Student: The target is a bacterial MerR family transcriptional regulator: MAKGQSDRLFCQFPKRPDTTPLYTIGVVSRMLNIHPQTLRMYERLGLVKPARTEGNTRLYSEADVERIRRIQFLTKELGVNLAGVEVIFDLLEKIEQMQRQMREEMERRTKEMEEEIRRLRRLLGKVVRG

The starting design is a 63-residue minibinder: DIIEEAAENFRELVKEFVRRYLPGSDDERSRRVVRRVVAYLERKFIEFLRDFLDEVDDDDDDD

A model of the two together, with the target as the first chain:
């Protein structure tokens, strides 16, 4: 299965909603080796929306950092321009919605199957061992 | 069934990406980007299916 670097690139599909504001722009710049002007451009383009303090200082969450890592991957490794990044984010959101819907549907069908099995067991009159 | 529906929906998403990314410019660089993105999306979808199938197997546990 994916480990380490692959987890960041491929297993970010199930998003962890950690939106706690944690990092200033300077910290993120160092963490990701990305110029602060590029981070501001991402915000201007709507690709990331960090929270703001009362003093209007940007604070990025872990979710924001992961989103920026994804932008870097798409632009640098796949060659996607920033307009294409927005399209891809939209599609990834739709895939995530599909994952949630599929999980919910399977849970619903499992409950229906369990109820059906219970009904059949009572119909057959089988003794359950304690 | 649910997996076939998910695969069909994924194929529609791939078609939507191609349509939106190549709006009238169909050159070799754009096609290369599309191929790379499609491979990335396929990998994500396969991992999603694998995680889902693992969850179903775990949920079939009777104590």
């Amino acid at each position: 299965m994916a480990k380490g670097q692959s987890d960041r690139l491929f297993c970010q599909f199930p998003k962890r909603p950690d939106t706690t504001p944690l990092y200033t722009i300077g910290v993120v710049s160092r963490m990701l080796n990305i110029h602060p002007q590029t981070l501001r451009m991402y915000e201007r383009l709507g690709l990331v929306k960090p929270a703001r303090t009362e003093g209007n200082t940007r604070l990025y969450s872990e979710a924001d950092v992961e989103r920026i890592r994804r932008i870097q991957f798409l632009t640098k490794e796949l060659g996607v321009n920033l307009a294409g990044v927005e399209v891809i984010f939209d599609l990834l959101e739709k895939i995530e919605q599909m994952q949630r819907q599929m999980r919910e549907e399977m849970e619903r069908r499992t409950k229906e199957m369990e109820e059906e099995i219970r009904r059949l067991r009572r119909l057959l009159g089988k003794v359950v061992r304690g | 069934d649910i997996i076939e529906e998910a695969a069909e929906n994924f194929r529609e998403l791939v078609k939507e990406f191609v349509r939106r990314y190549l709006p009238g410019s169909d050159d070799e660089r754009s096609r290369r980007v599309v191929r790379r993105v499609v491979a990335y999306l396929e990998r994500k979808f396969i991992e999603f299916l694998r995680d889902f199938l693992d969850e179903v197997d775990d949920d079939d546990d009777d104590d």

What is the site like?

Tutor: It is mostly helical, with a hydrophobic stretch including the target's Leu78, Ile88, Leu91, Ile95, Met98, Met102 and Met106, bordered by charged residues such as Asp90, Lys94 and Arg103. The binder lays two helices along it. All structures and outcomes here are computed predictions, not assay measurements.

Student: What happens with L41F and F45Q?

Tutor: The mutant ranks worse, so the start remains the working design. In the binder's second helix, Leu41 grazes target Leu92 and Ile95, while Phe45 meets target Met98. The mutant cannot be placed reliably, and neither replacement can be blamed alone.

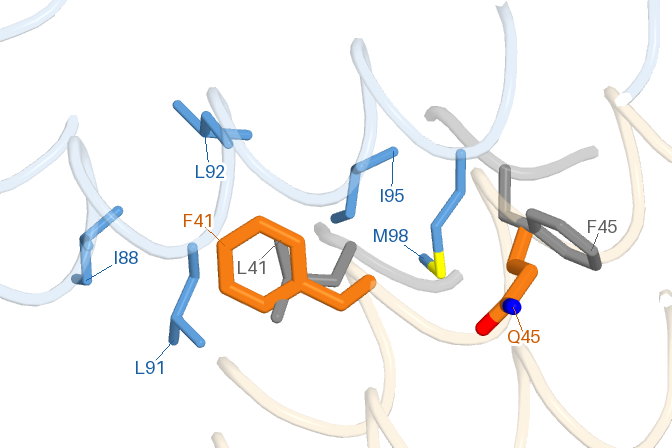
L41F and F45Q near target Leu92, Ile95 and Met98, with old side chains gray, new ones orange and target residues blue. In every panel, a dashed line is a polar contact in that particular model; the description keeps to bonds found in a majority of the models.

Student: And F17S with V33Y?

Tutor: Together they are predicted to diminish binding. Binder Phe17, in the first helix, covers target Val87, Ile88 and Leu91, and binder Val33 meets the target loop at Gly79 and Val80. Serine may sacrifice hydrophobic contact and tyrosine may crowd the loop, but no dependable structure emerges.

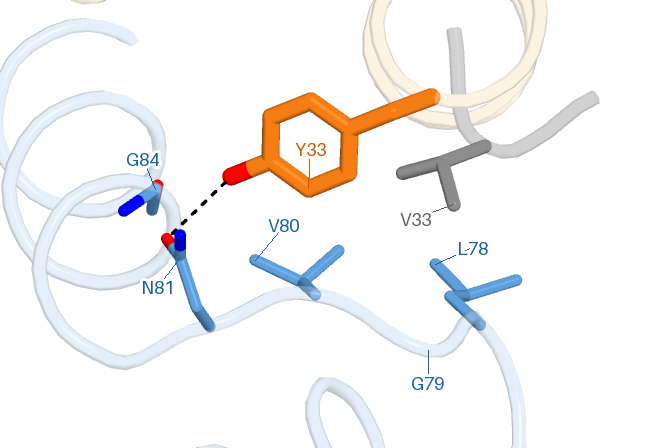
V33Y beside target Gly79 and Val80.

Student: What about I2V and E47I?

Tutor: The ranking is essentially unchanged, and neither is kept. Binder Ile2 touches target Met102, Glu105, Met106 and Arg109, whereas valine reaches only Met102, suggesting the other contacts are dispensable. Position 47 has no stable contact either way.

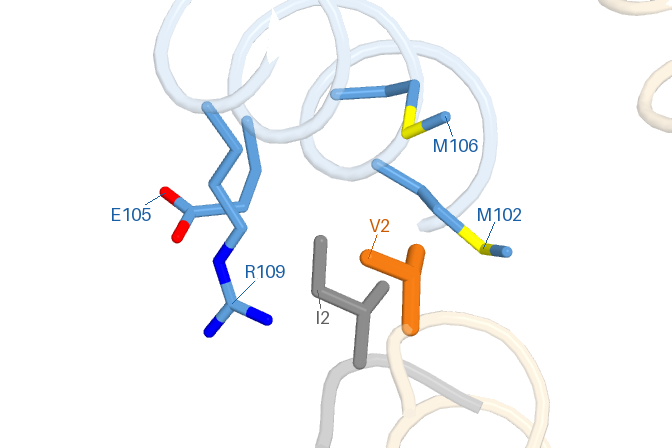
I2V near target Met102, Glu105, Met106 and Arg109.

Student: How do A6I and Y21Q fare?

Tutor: They underperform in silico. Binder Ala6 sits against target Met102, and the binder's loop residue Tyr21 against target Gly84. Crowding or loss of the ring could be responsible, though the mutant's placement is uncertain.

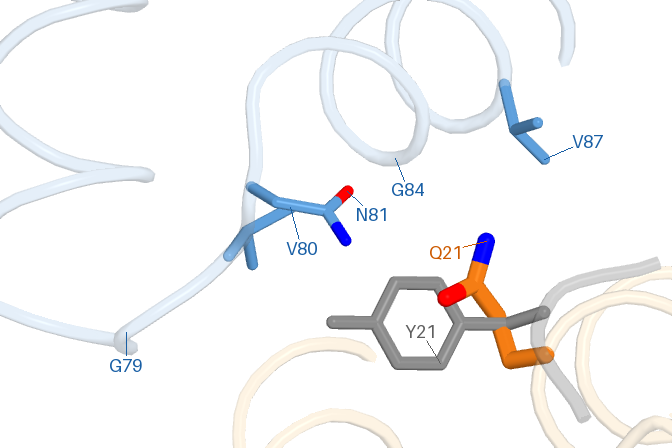
Y21Q, overlaid on the earlier design's pose, near target Gly84 and Val87.

Student: What do D1S and I2L do?

Tutor: This mutant ranks better and becomes the working design. Binder position 1 makes no lasting contact before or after. Leu2 keeps target Glu105, Met106 and Arg109 but leaves Met102, while binder Lys44 gains target Leu92. The fit may shift subtly, but neither replacement earns separate credit.

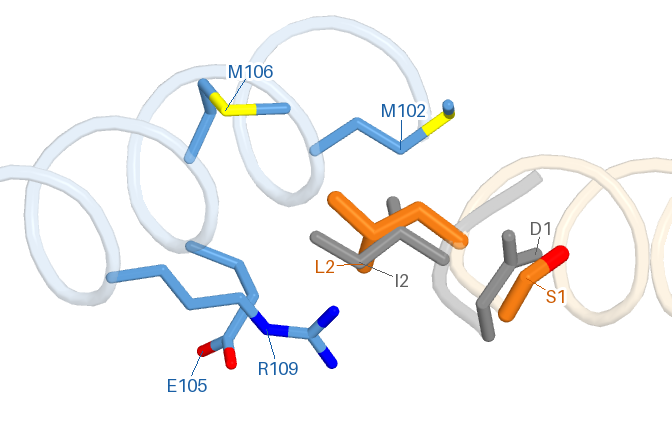
I2L and D1S with target Glu105, Met106 and Arg109.

Student: And V37L?

Tutor: It is expected to be a much weaker binder. Binder Val37 nestles against target Leu78 and Ile88, and with leucine no convincing pose is found. The space probably cannot take a longer side chain.

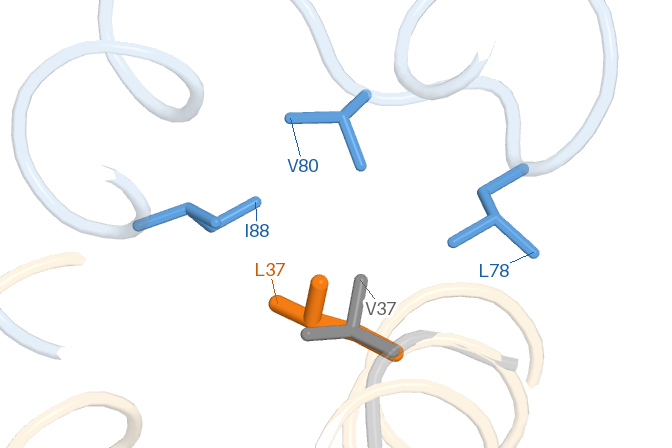
V37L among target Leu78, Val80 and Ile88.

Student: What about V33Y with Y40I?

Tutor: The calculation strongly disfavors them. Binder Tyr40 spans target Phe73, Leu74, Leu78 and Leu92, a patch isoleucine may cover poorly. However, the new contacts are unresolved, and enlarging binder Val33 beside the target loop could also be the cause.

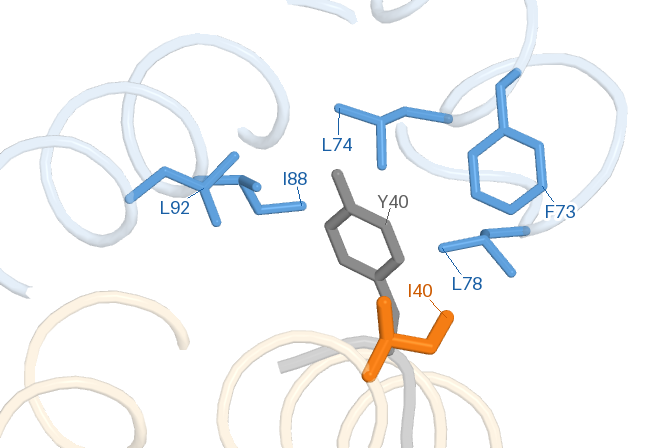
Y40I, overlaid on the earlier design's pose, near target Phe73, Leu74, Leu78 and Leu92.

Student: How does F48A do?

Tutor: It is predicted to boost binding and is carried forward. Binder Phe48 contacts target Met98, Gln99 and Met102. Alanine keeps only Gln99, but adds a backbone hydrogen bond to it. Binder Leu49 and Phe52 gain target Met102 and Arg103 respectively, although binder Phe45 loses Met98. Removing the ring plausibly lets the helix settle closer.

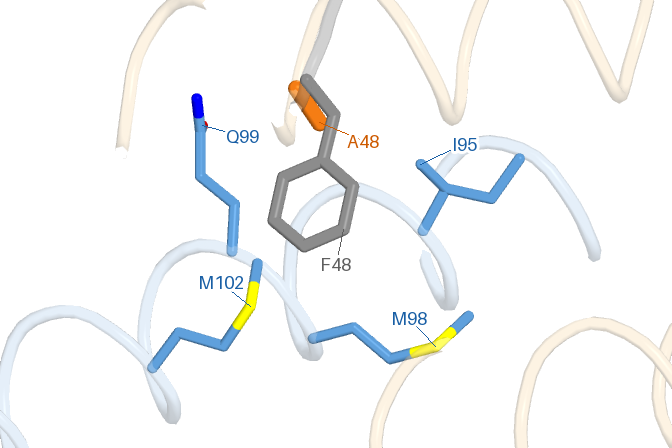
F48A facing target Met98, Gln99 and Met102.

Student: And A6E with F17Y?

Tutor: That mutant ranks far worse. Binder Ala6 faces target Met102, and binder Phe17 faces target Val87, Ile88 and Leu91. A charge or hydroxyl may be costly to bury in these greasy spots, but there is no trustworthy pose to check.

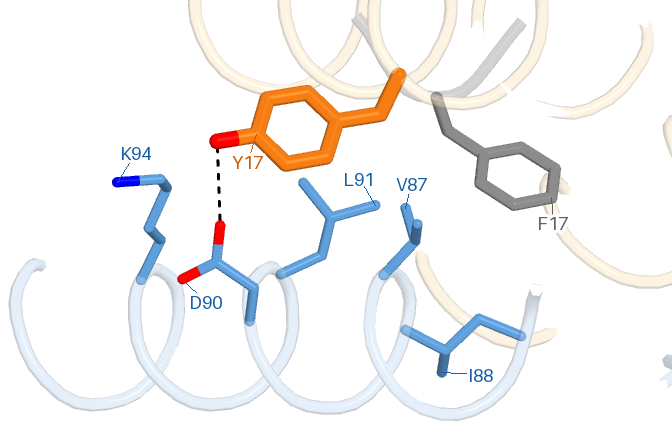
F17Y near target Val87, Ile88 and Leu91.

Student: What does L49Q do?

Tutor: It underperforms badly in silico. Glutamine touches target Met102 as leucine does, but binder Ala48 loses its contact and hydrogen bond with target Gln99. A hydrophobic side chain here seems to keep this stretch seated.

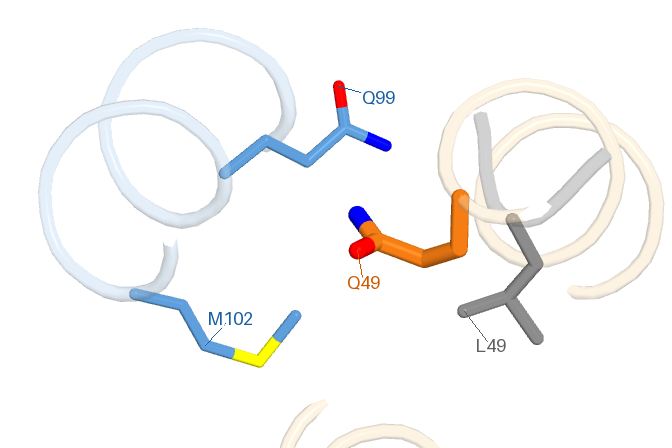
L49Q near target Gln99 and Met102, with the old binder overlaid on the new pose.

Student: And V33T?

Tutor: It ranks about level, so valine stays. Threonine retains target Val80 and loses Gly79. Its valine-like shape probably explains the tolerance.

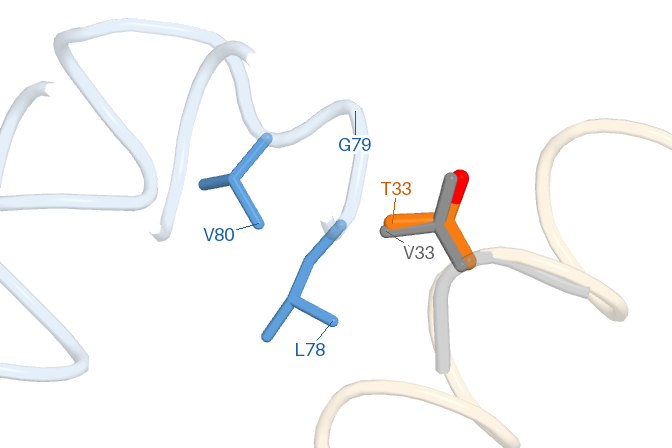
V33T beside target Leu78, Gly79 and Val80.

Student: What about V56M?

Tutor: Predicted binding hardly changes, and the replacement is dropped. Both side chains lean on target Met106, so the extra length finds no new partner.

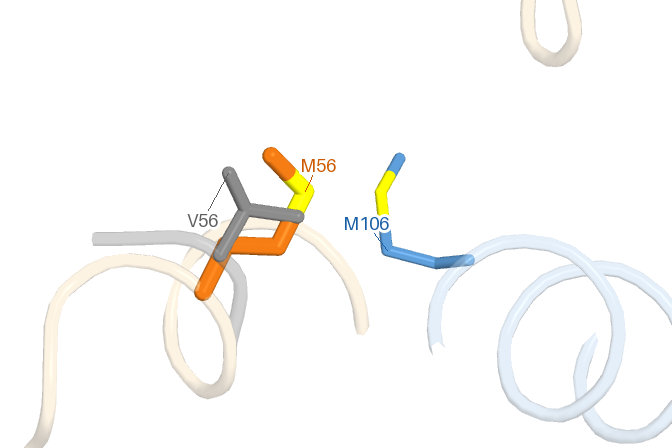
V56M beside target Met106.

Student: How do V37I and Y40Q fare?

Tutor: They are predicted to diminish binding sharply. Binder Val37 touches target Ile88, and binder Tyr40 covers the patch around target Leu74. Extra bulk at one or lost aromatic surface at the other could matter, but the mutant's position is too uncertain to tell.

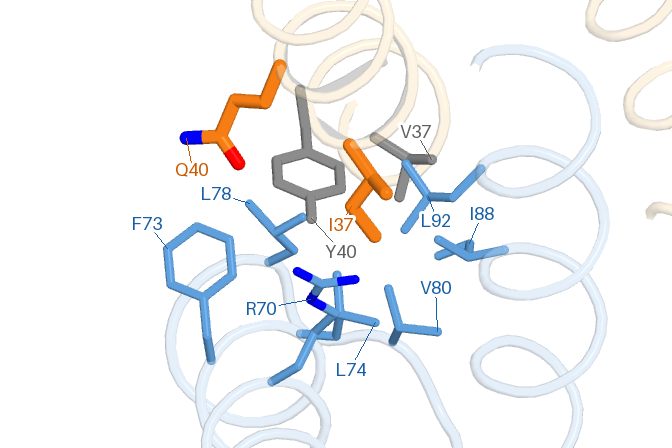
Y40Q and V37I, overlaid on the earlier design's pose, near target Phe73, Leu74, Leu78 and Ile88.

Student: And N9I with F17Q?

Tutor: A far weaker binder is expected. Binder position 9 loses target Met98, and Gln17 only brushes target Leu91, giving up Val87 and Ile88. Binder Arg20 also loses its salt bridge to target Asp90, and new contacts elsewhere apparently fail to compensate. Losing the ring is a plausible cause, though it is not isolated.

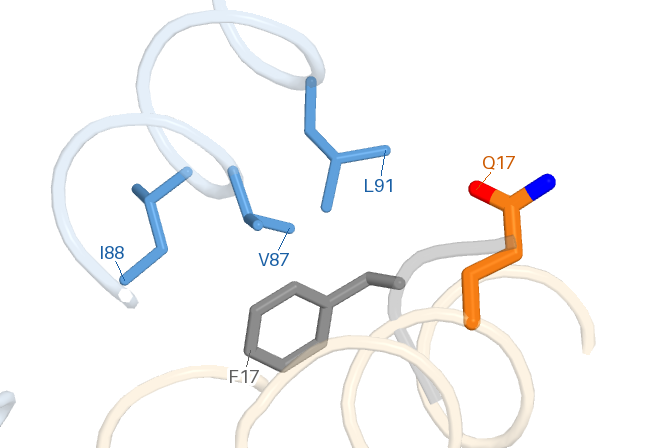
F17Q facing target Val87, Ile88 and Leu91.

Student: What happens with L13I and E55D?

Tutor: The calculation favors them, and both join the working design. Binder Ile13 keeps target Leu91 and Lys94 but releases Met98, which binder Phe45 regains. The shorter Asp55 loses the salt bridge to target Arg103. These contacts do not clearly explain the gain.

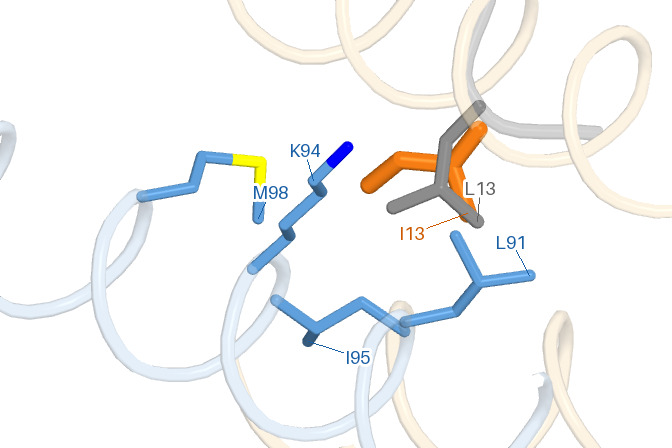
L13I among target Leu91, Lys94, Ile95 and Met98.

Student: What about V38I and D57F?

Tutor: This mutant outperforms the working design in silico and replaces it. Neither position contacts the target consistently, before or after, so the effect is presumably indirect. Binder Leu41 gains target Leu91 and binder Asp55 forms a salt bridge with target Arg103, although binder Lys44 approaches the like-charged target Arg70.

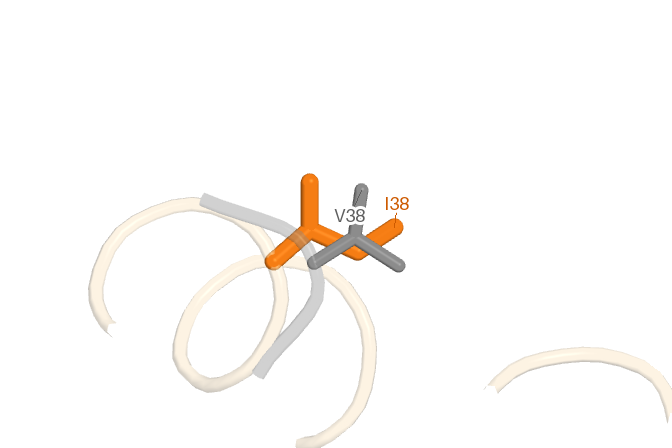
V38I, with no target residue close enough to draw.

Student: And N9Q with D54K?

Tutor: They rank much the same and are not kept. Binder Asn9 skims target Met98, and glutamine adds only a glancing contact with target Gln101. Position 54 has no steady partner in either form.

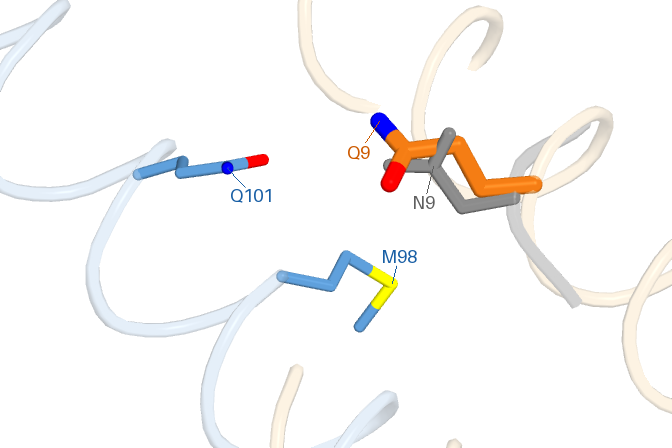
N9Q near target Met98 and Gln101.

Student: Which design comes out best overall?

Tutor: The one carrying D1S, I2L, L13I, V38I, F48A, E55D and D57F. It ranks far better than the start, with a confidently predicted interface: SLIEEAAENFREIVKEFVRRYLPGSDDERSRRVVRRVIAYLERKFIEALRDFLDDVFDDDDDD

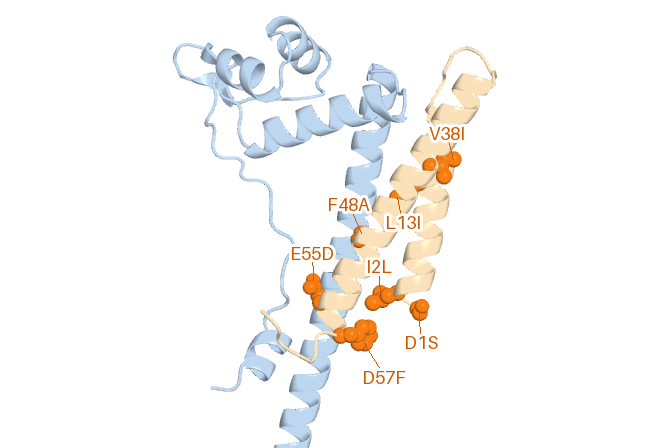
The final complex, with the target pale blue, the binder pale orange and side chains that differ from the start as orange spheres.

Student: So what does this target want from a binder?

Tutor: The predictions favor a closely fitted hydrophobic face. On the binder's first helix, Ala6, Phe10, Ile13 and Phe17 follow the target from Met102 to Ile88. On the second, Tyr40 covers the patch around target Leu74, while Leu49 and Phe52 meet target Met102. At the edges, binder Glu16, Arg20 and Asp55 pair with target Lys94, Asp90 and Arg103.

Size matters alongside hydrophobicity. In the binder, single replacements favor alanine over phenylalanine at 48, valine over leucine at 37, and leucine over glutamine at 49, while threonine at 33 and methionine at 56 are tolerated. Paired replacements suggest, less firmly, avoiding bulk at 6 and 33, more polar side chains at 17, and loss of the aromatic ring at 40.